The target is a hemerythrin-like domain-containing protein from Pseudomonadota.

Target sequence: MKRDPRLIPFSKEHHQTLKLGNYLRRLTEIEADPAITLKQIQALLESANRAVNEDRASLLNHFAEEERLLQPILDQWSDQHFNHQFQAEHQQLRQILLRNEWTLNELIDLGTLLIAHTRFEERSLFPAIENYWALS

Starting nanobody, numbered sequentially along the chain: QVQLVESGGGLVQAGGSLRLSCAASGSVQIVNSYGWYRQAPGKERELVAAIRLSLGRTYYADSVKGRFTISRDNAKNTVYLQMNSLKPEDTAVYYCAAKLFGQKTRYWGQGTQVTVSS

Here is the predicted structure of the unmutated complex.
Amino acid sequence: MKRDPRLIPFSKEHHQTLKLGNYLRRLTEIEADPAITLKQIQALLESANRAVNEDRASLLNHFAEEERLLQPILDQWSDQHFNHQFQAEHQQLRQILLRNEWTLNELIDLGTLLIAHTRFEERSLFPAIENYWALS
Amino acid sequence: QVQLVESGGGLVQAGGSLRLSCAASGSVQIVNSYGWYRQAPGKERELVAAIRLSLGRTYYADSVKGRFTISRDNAKNTVYLQMNSLKPEDTAVYYCAAKLFGQKTRYWGQGTQVTVSS
């Protein structure tokens, strides 16, 4: 199904969100590498912290722009389950992203949340919005 | 290079409660899991409870399920073992342990004595 032009910019930004999310989730592979050293683990921790800090501003802007477009629409709906999940996941992500430093476990969990949130938007929220626009 | 300091042990009557604490310092940002072990006189050290930091999964030995709870305060890098309905067979030295990501070795605390009187 072709994405509505009003949502295409957000779906394009989701490519980078998924790239970061997948990078962070791959940190779990440390446990499967029998040759990895403590120095290498510390370097991965530092690189992952840097990657999140470098993406923070664009991620926060992405959430704000999605809210600007979608919040007025979602507020009108009688069933608020999408609106509640949308707001809750953005708030959770903001709380994590407003920090400057994360443990390795927190980075892995952030990766999981970024992927799950992106999937929620692409697979559930955006189609519901598109159906609303088609009927309006 | 994780340092672990246990506290909260002592003497308690059967049926009573104790809360053990384990303060962690050093390379805490790369800790994968914490565990509580115990060793009674003449017995092997055994795992009592563990918590994996990612997703917060917990494990309990059958002998303590429903009576003991492991928990963590991320801000203080402190792990707790709440021990309720204590029995004389819970008498042991309790040790906190930490496992780092990608490492098989554990870091150990000095241990804290728990004695449960009948």

Every structure and binding outcome here is computed; none has been measured.

The first variant pairs G102Q with Q103L in the binder's CDR3 and is a far poorer predicted binder than the starting design, the initial baseline. Binder G102 makes a backbone hydrogen bond to target E31, while Q103 only grazes target I36, T37, L38 and I41. The variant has no reliable pose, and the two edits cannot be judged separately.

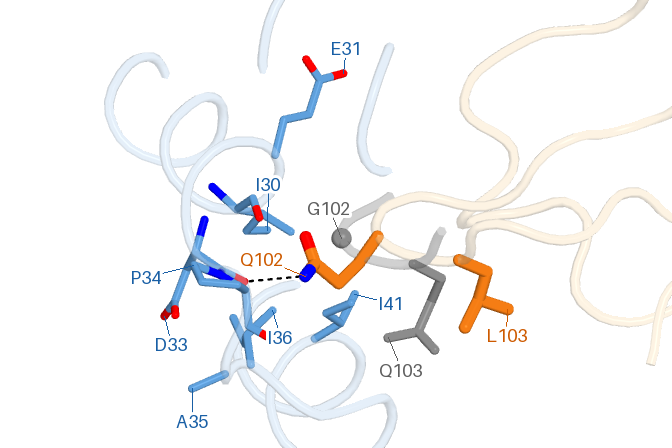
G102Q and Q103L near target E31, I36 and I41, with old side chains in gray, new ones in orange and target residues in blue. These views use one predicted model apiece and draw its polar contacts as dashes; the discussion ignores those that don't recur across predictions.

Combining I30F in CDR1, L55I in CDR2, and L100I and G102H in CDR3 is computed to be strongly unfavorable. In the baseline, binder I30 rests against target I41, while L55 and L100 make only glancing contact. The model cannot place this variant with confidence. It again replaces G102, but any of the edits could be responsible.

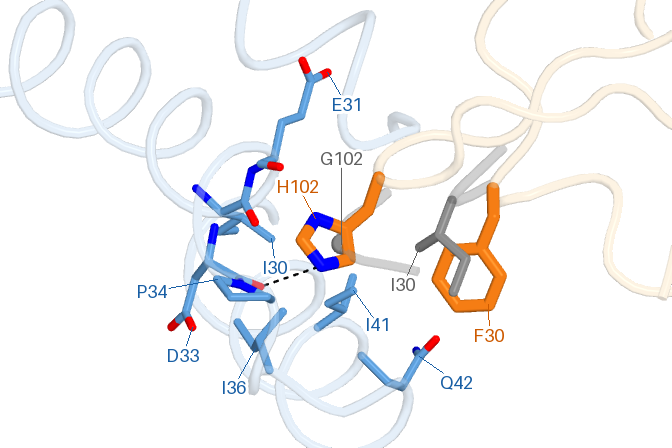
G102H and I30F near target I30, E31, I41 and Q42.

With G102Y alone, the nanobody is much less likely to bind, by the model. No dependable pose remains in which to look for the backbone hydrogen bond to target E31. Glycine probably lets the loop approach closely or bend in a way that larger residues cannot, which would also fit both earlier variants.

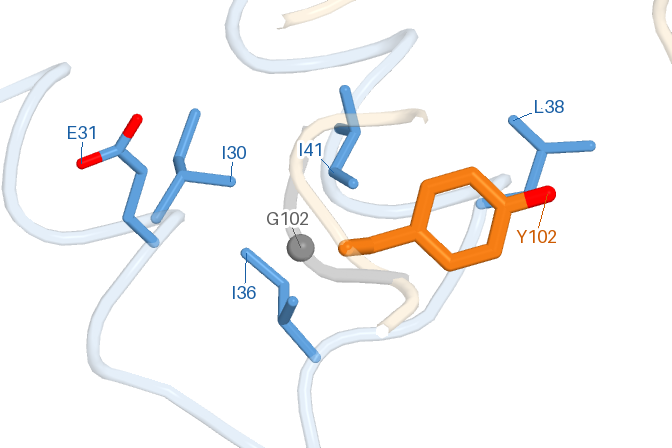
G102Y near target I30, E31 and I36.

S54T in CDR2 with Q103R in CDR3 gives a better predicted binder. The longer R103 hydrogen-bonds to the backbone of target I36 and lies against L38, where glutamine only brushed the surface. T54 gives up serine's hydrogen bonds to target N105 and D109. Elsewhere, binder L55 gains a backbone hydrogen bond to target D109, and V31 loses one to N105. The contacts point toward arginine as the helpful edit, though neither is tested alone. Both enter the baseline.

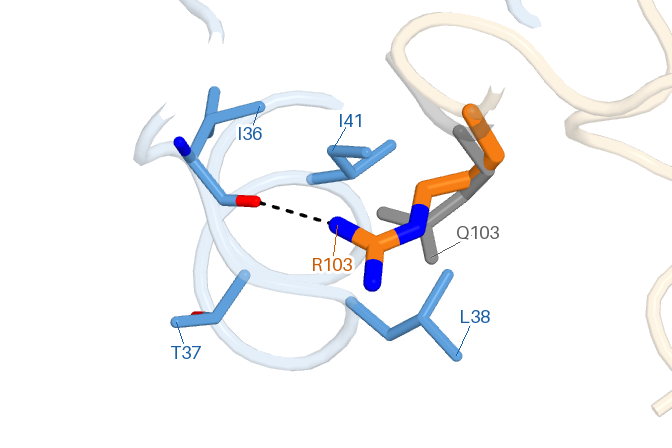
Q103R beside target I36, T37, L38 and I41.

L100Y with R103E, both in CDR3, makes a far poorer predicted binder, with no trustworthy pose. Glutamate cannot donate a side-chain hydrogen bond to the target I36 backbone as arginine can, and it reverses the charge. Tyrosine adds bulk where leucine just reaches target E31 and L38. Either could account for the loss.

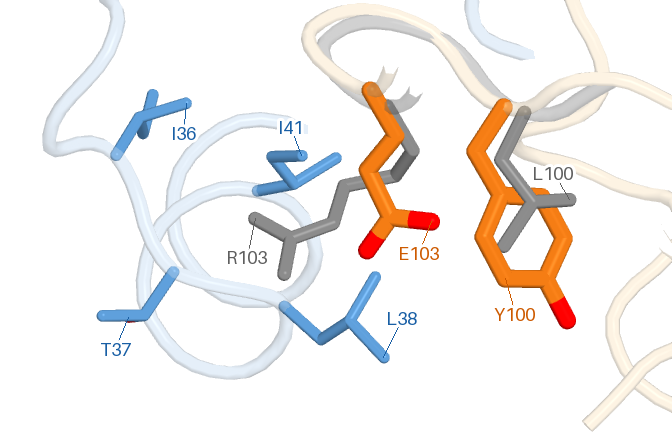
R103E and L100Y near target I36, T37, L38 and I41.

The CDR3 edit F101L is computed to be highly unfavorable. Binder F101 sits against target E31, L104, N105 and I108, and with leucine the model finds no convincing complex. Since leucine is also hydrophobic, the site seems to need the size or flat face of an aromatic ring.

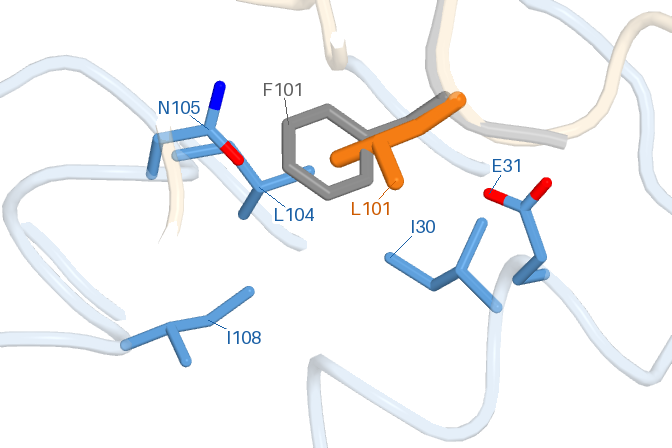
F101L among target E31, L104, N105 and I108.

I30L in CDR1 leaves the nanobody much less likely to bind, by the model. Isoleucine packs against target I41, whereas leucine contacts L45 and L104 instead. The two side chains are the same size, so the position of the branch, and with it the fit against I41, may be what matters.

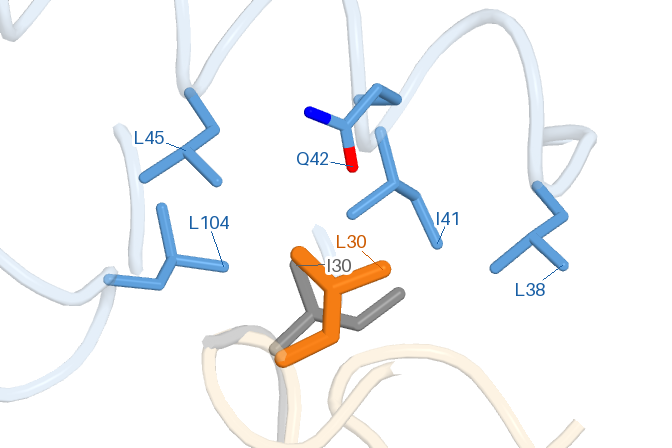
I30L among target I41, L45 and L104.

N32K, also in CDR1, leaves predicted binding essentially unchanged. Lysine replaces asparagine's hydrogen bond to target E31 with packing and a salt bridge, and binder V31 and T54 gain hydrogen bonds to target N105. However, binder K99 loses its own salt bridge to E31, so the gains and the loss may cancel. The baseline keeps N32.

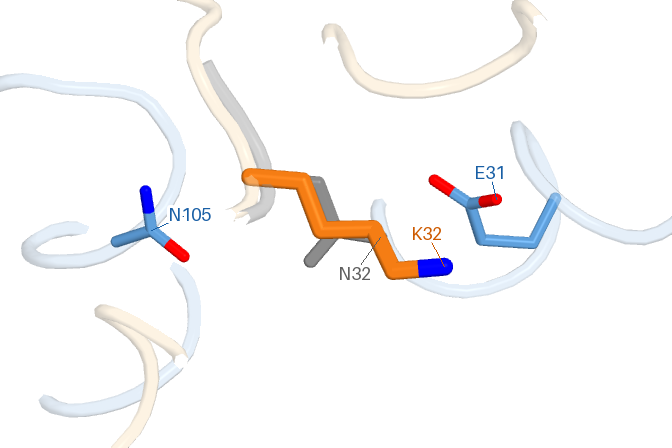
N32K near target E31 and N105.

The CDR1 edit Q29L yields a poorer predicted binder. Leucine retains the packing against target L45 and T103 and the backbone-to-backbone hydrogen bond with L104, and binder I30 gains contact with L45. What disappears is glutamine's hydrogen bond to target E101, suggesting that a polar tip suits this spot.

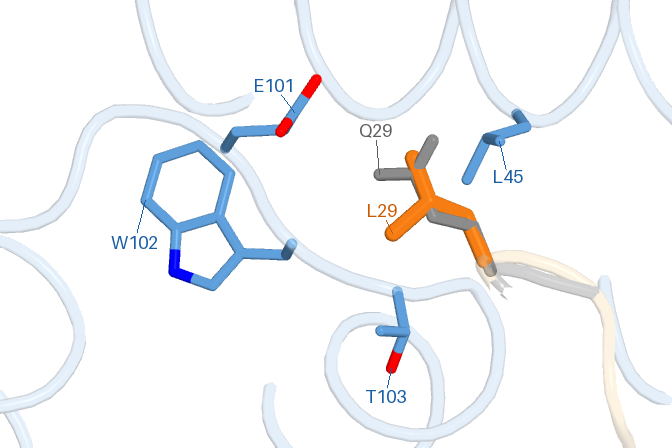
Q29L beside target L45, E101 and T103.

By the model, F101G makes binding far less likely. It removes the entire side chain that meets target E31, L104, N105 and I108, and no reliable pose survives. Together with the leucine variant, this suggests that the ring anchors CDR3.

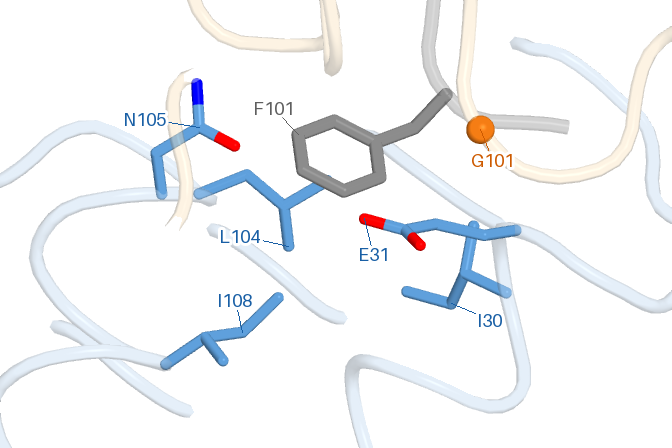
F101G among target E31, L104, N105 and I108.

T54N in CDR2 is computed to be very unfavorable. Threonine only skims target N105, I108 and D109, while N54 and binder V31 both gain backbone hydrogen bonds to N105. These contacts do not explain the drop, and they show that added hydrogen bonds need not improve a design.

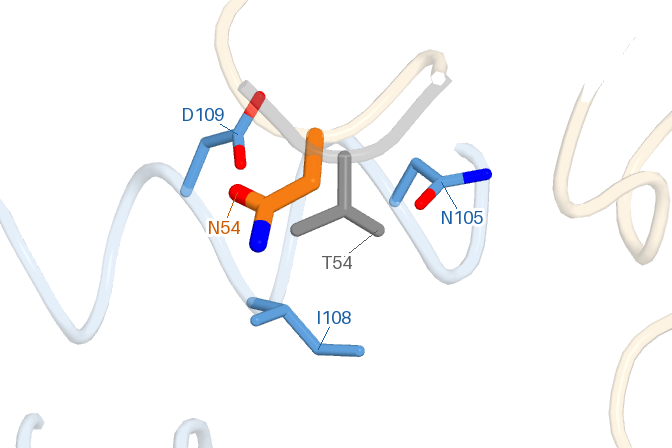
T54N beside target N105, I108 and D109.

With L53F, one position earlier in CDR2, the nanobody is a poorer predicted binder. Both side chains lean on target N105, and binder V31 regains its backbone hydrogen bond to that residue. The ring finds no new partner, and the contacts offer no clear reason for the decline.

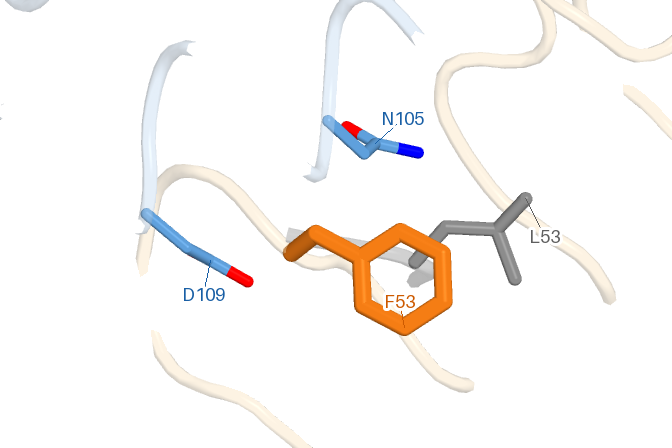
L53F near target N105 and D109.

I30L together with F101Y is much less likely to bind, by the model, and has no dependable pose. The edits alter the binder residues that meet target I41 and the patch around L104 and I108. Because I30L is already very costly alone, this variant says little about tyrosine at position 101.

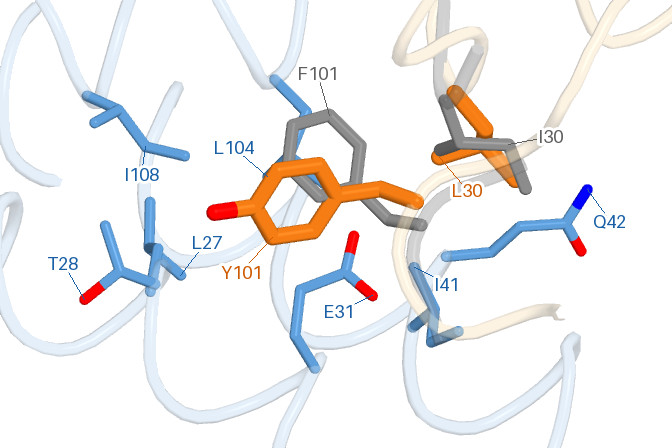
F101Y and I30L near target E31, I41, L104 and I108.

The CDR2 edit L55G is computed to be favorable. Glycine gives up leucine's packing against target D109 but keeps the backbone hydrogen bond to it, and binder T54 now settles against target I108. A greasy side chain is a poor partner for aspartate, and removing it may let the loop seat better. G55 joins the baseline.

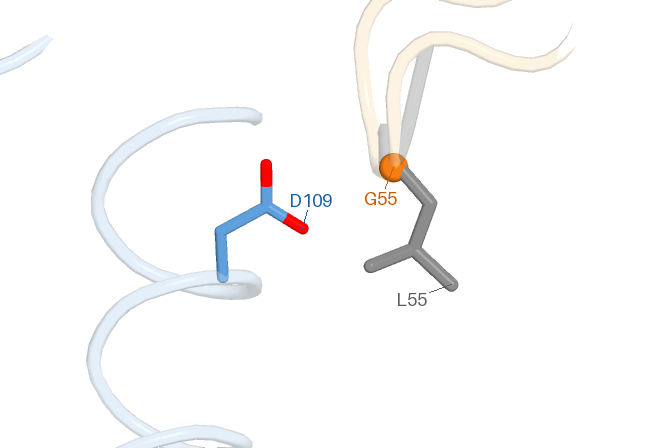
L55G beside target D109.

A variant carrying N32K, T54A, F101W and R106Y, spread over all three CDRs, is a better predicted binder. The larger ring of W101 keeps contact with target E31, L104 and I108, extends to T28, and hydrogen-bonds to N105. K32 forms a salt bridge with target E31, this time without costing K99 its own. A54 packs against target N105 and I108, and its backbone hydrogen-bonds to N105, as does that of binder V31.

Binder position 106 has no lasting target contact as either arginine or tyrosine. Tryptophan fits the apparent need for a broad ring, but no single edit can take the credit, and N32K alone was neutral in an earlier baseline. All four are carried forward.

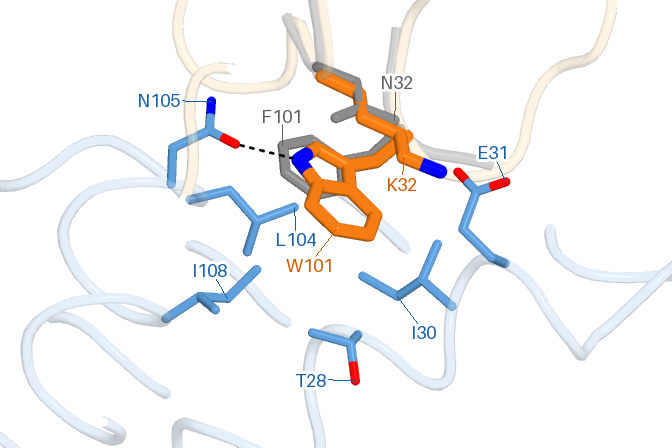
F101W and N32K among target T28, E31, L104, N105 and I108.

S27V in CDR1 makes no appreciable difference to predicted binding, and the baseline keeps serine. Either residue only brushes target Q42. Binder R103 loses its packing against target L38, and Q29 its hydrogen bond to E101, so that bond may not be the whole explanation for the Q29L result.

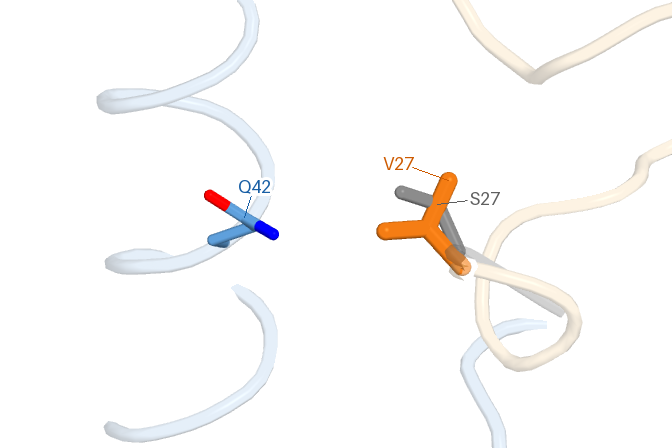
S27V near target Q42.

L53K in CDR2 with W101A in CDR3 produces a far poorer predicted binder, which the model cannot position reliably. Alanine removes the ring spanning target T28, E31, L104 and I108, while lysine puts a charge where leucine meets N105. The earlier losses on shrinking position 101 make W101A the likelier cause, though L53K may contribute.

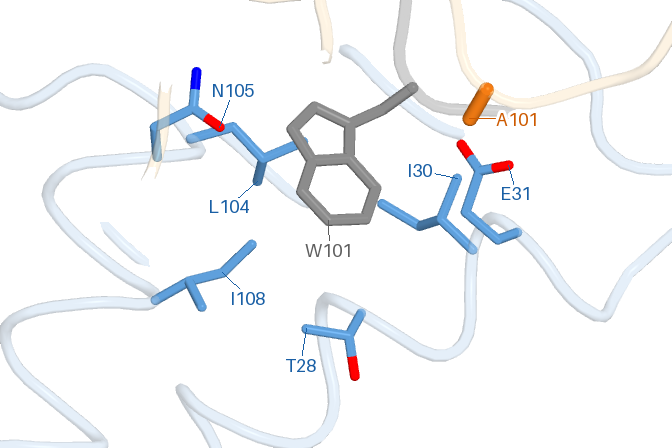
W101A laid onto the baseline's pose, among target T28, E31, L104, N105 and I108.

The best design overall carries N32K, S54A, L55G, F101W, Q103R and R106Y relative to the start. It is a far better predicted binder than the starting nanobody, and its interface is modelled with confidence.

Final sequence: QVQLVESGGGLVQAGGSLRLSCAASGSVQIVKSYGWYRQAPGKERELVAAIRLAGGRTYYADSVKGRFTISRDNAKNTVYLQMNSLKPEDTAVYYCAAKLWGRKTYYWGQGTQVTVSS

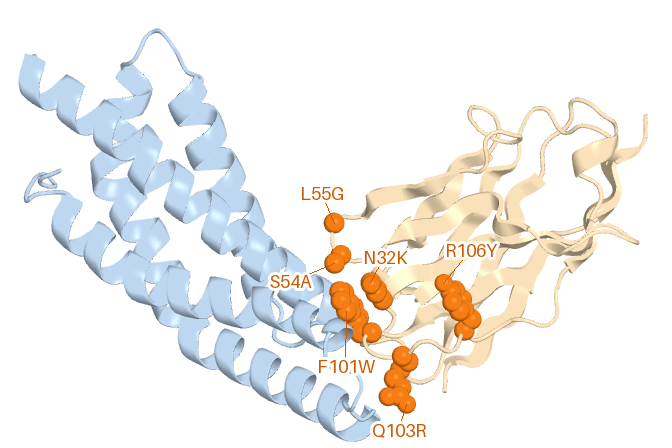
The final complex, with the target in pale blue, the binder in pale orange and side chains that differ from the start as orange spheres.

The predictions favor a large aromatic residue at binder position 101, covering target E31, L104 and I108. Phenylalanine serves, and the best design's tryptophan also reaches target T28 and hydrogen-bonds to N105. Next to it they favor glycine at 102, whose backbone meets target E31, and arginine at 103, reaching target I36 and L38. Binder K32 and K99 complement the negative charge of E31, although K32 shows no benefit alone.

In CDR1, the model prefers isoleucine at 30 against target I41, and glutamine at 29, which combines packing on target L45 and T103 with a polar tip for E101. In CDR2, it favors leucine at 53, a small residue at 54 and glycine at 55. Much of the bonding here is through the backbone, from binder V31 and A54 to target N105 and from G55 to target D109.

The predictions argue against shrinking position 101, adding bulk at 102, and the single edits I30L and T54N, all of which bring large losses. Q29L and L53F are also computed to be unfavorable, though less severely. Acidic residues at binder position 103 deserve caution, but that evidence comes only from a paired edit.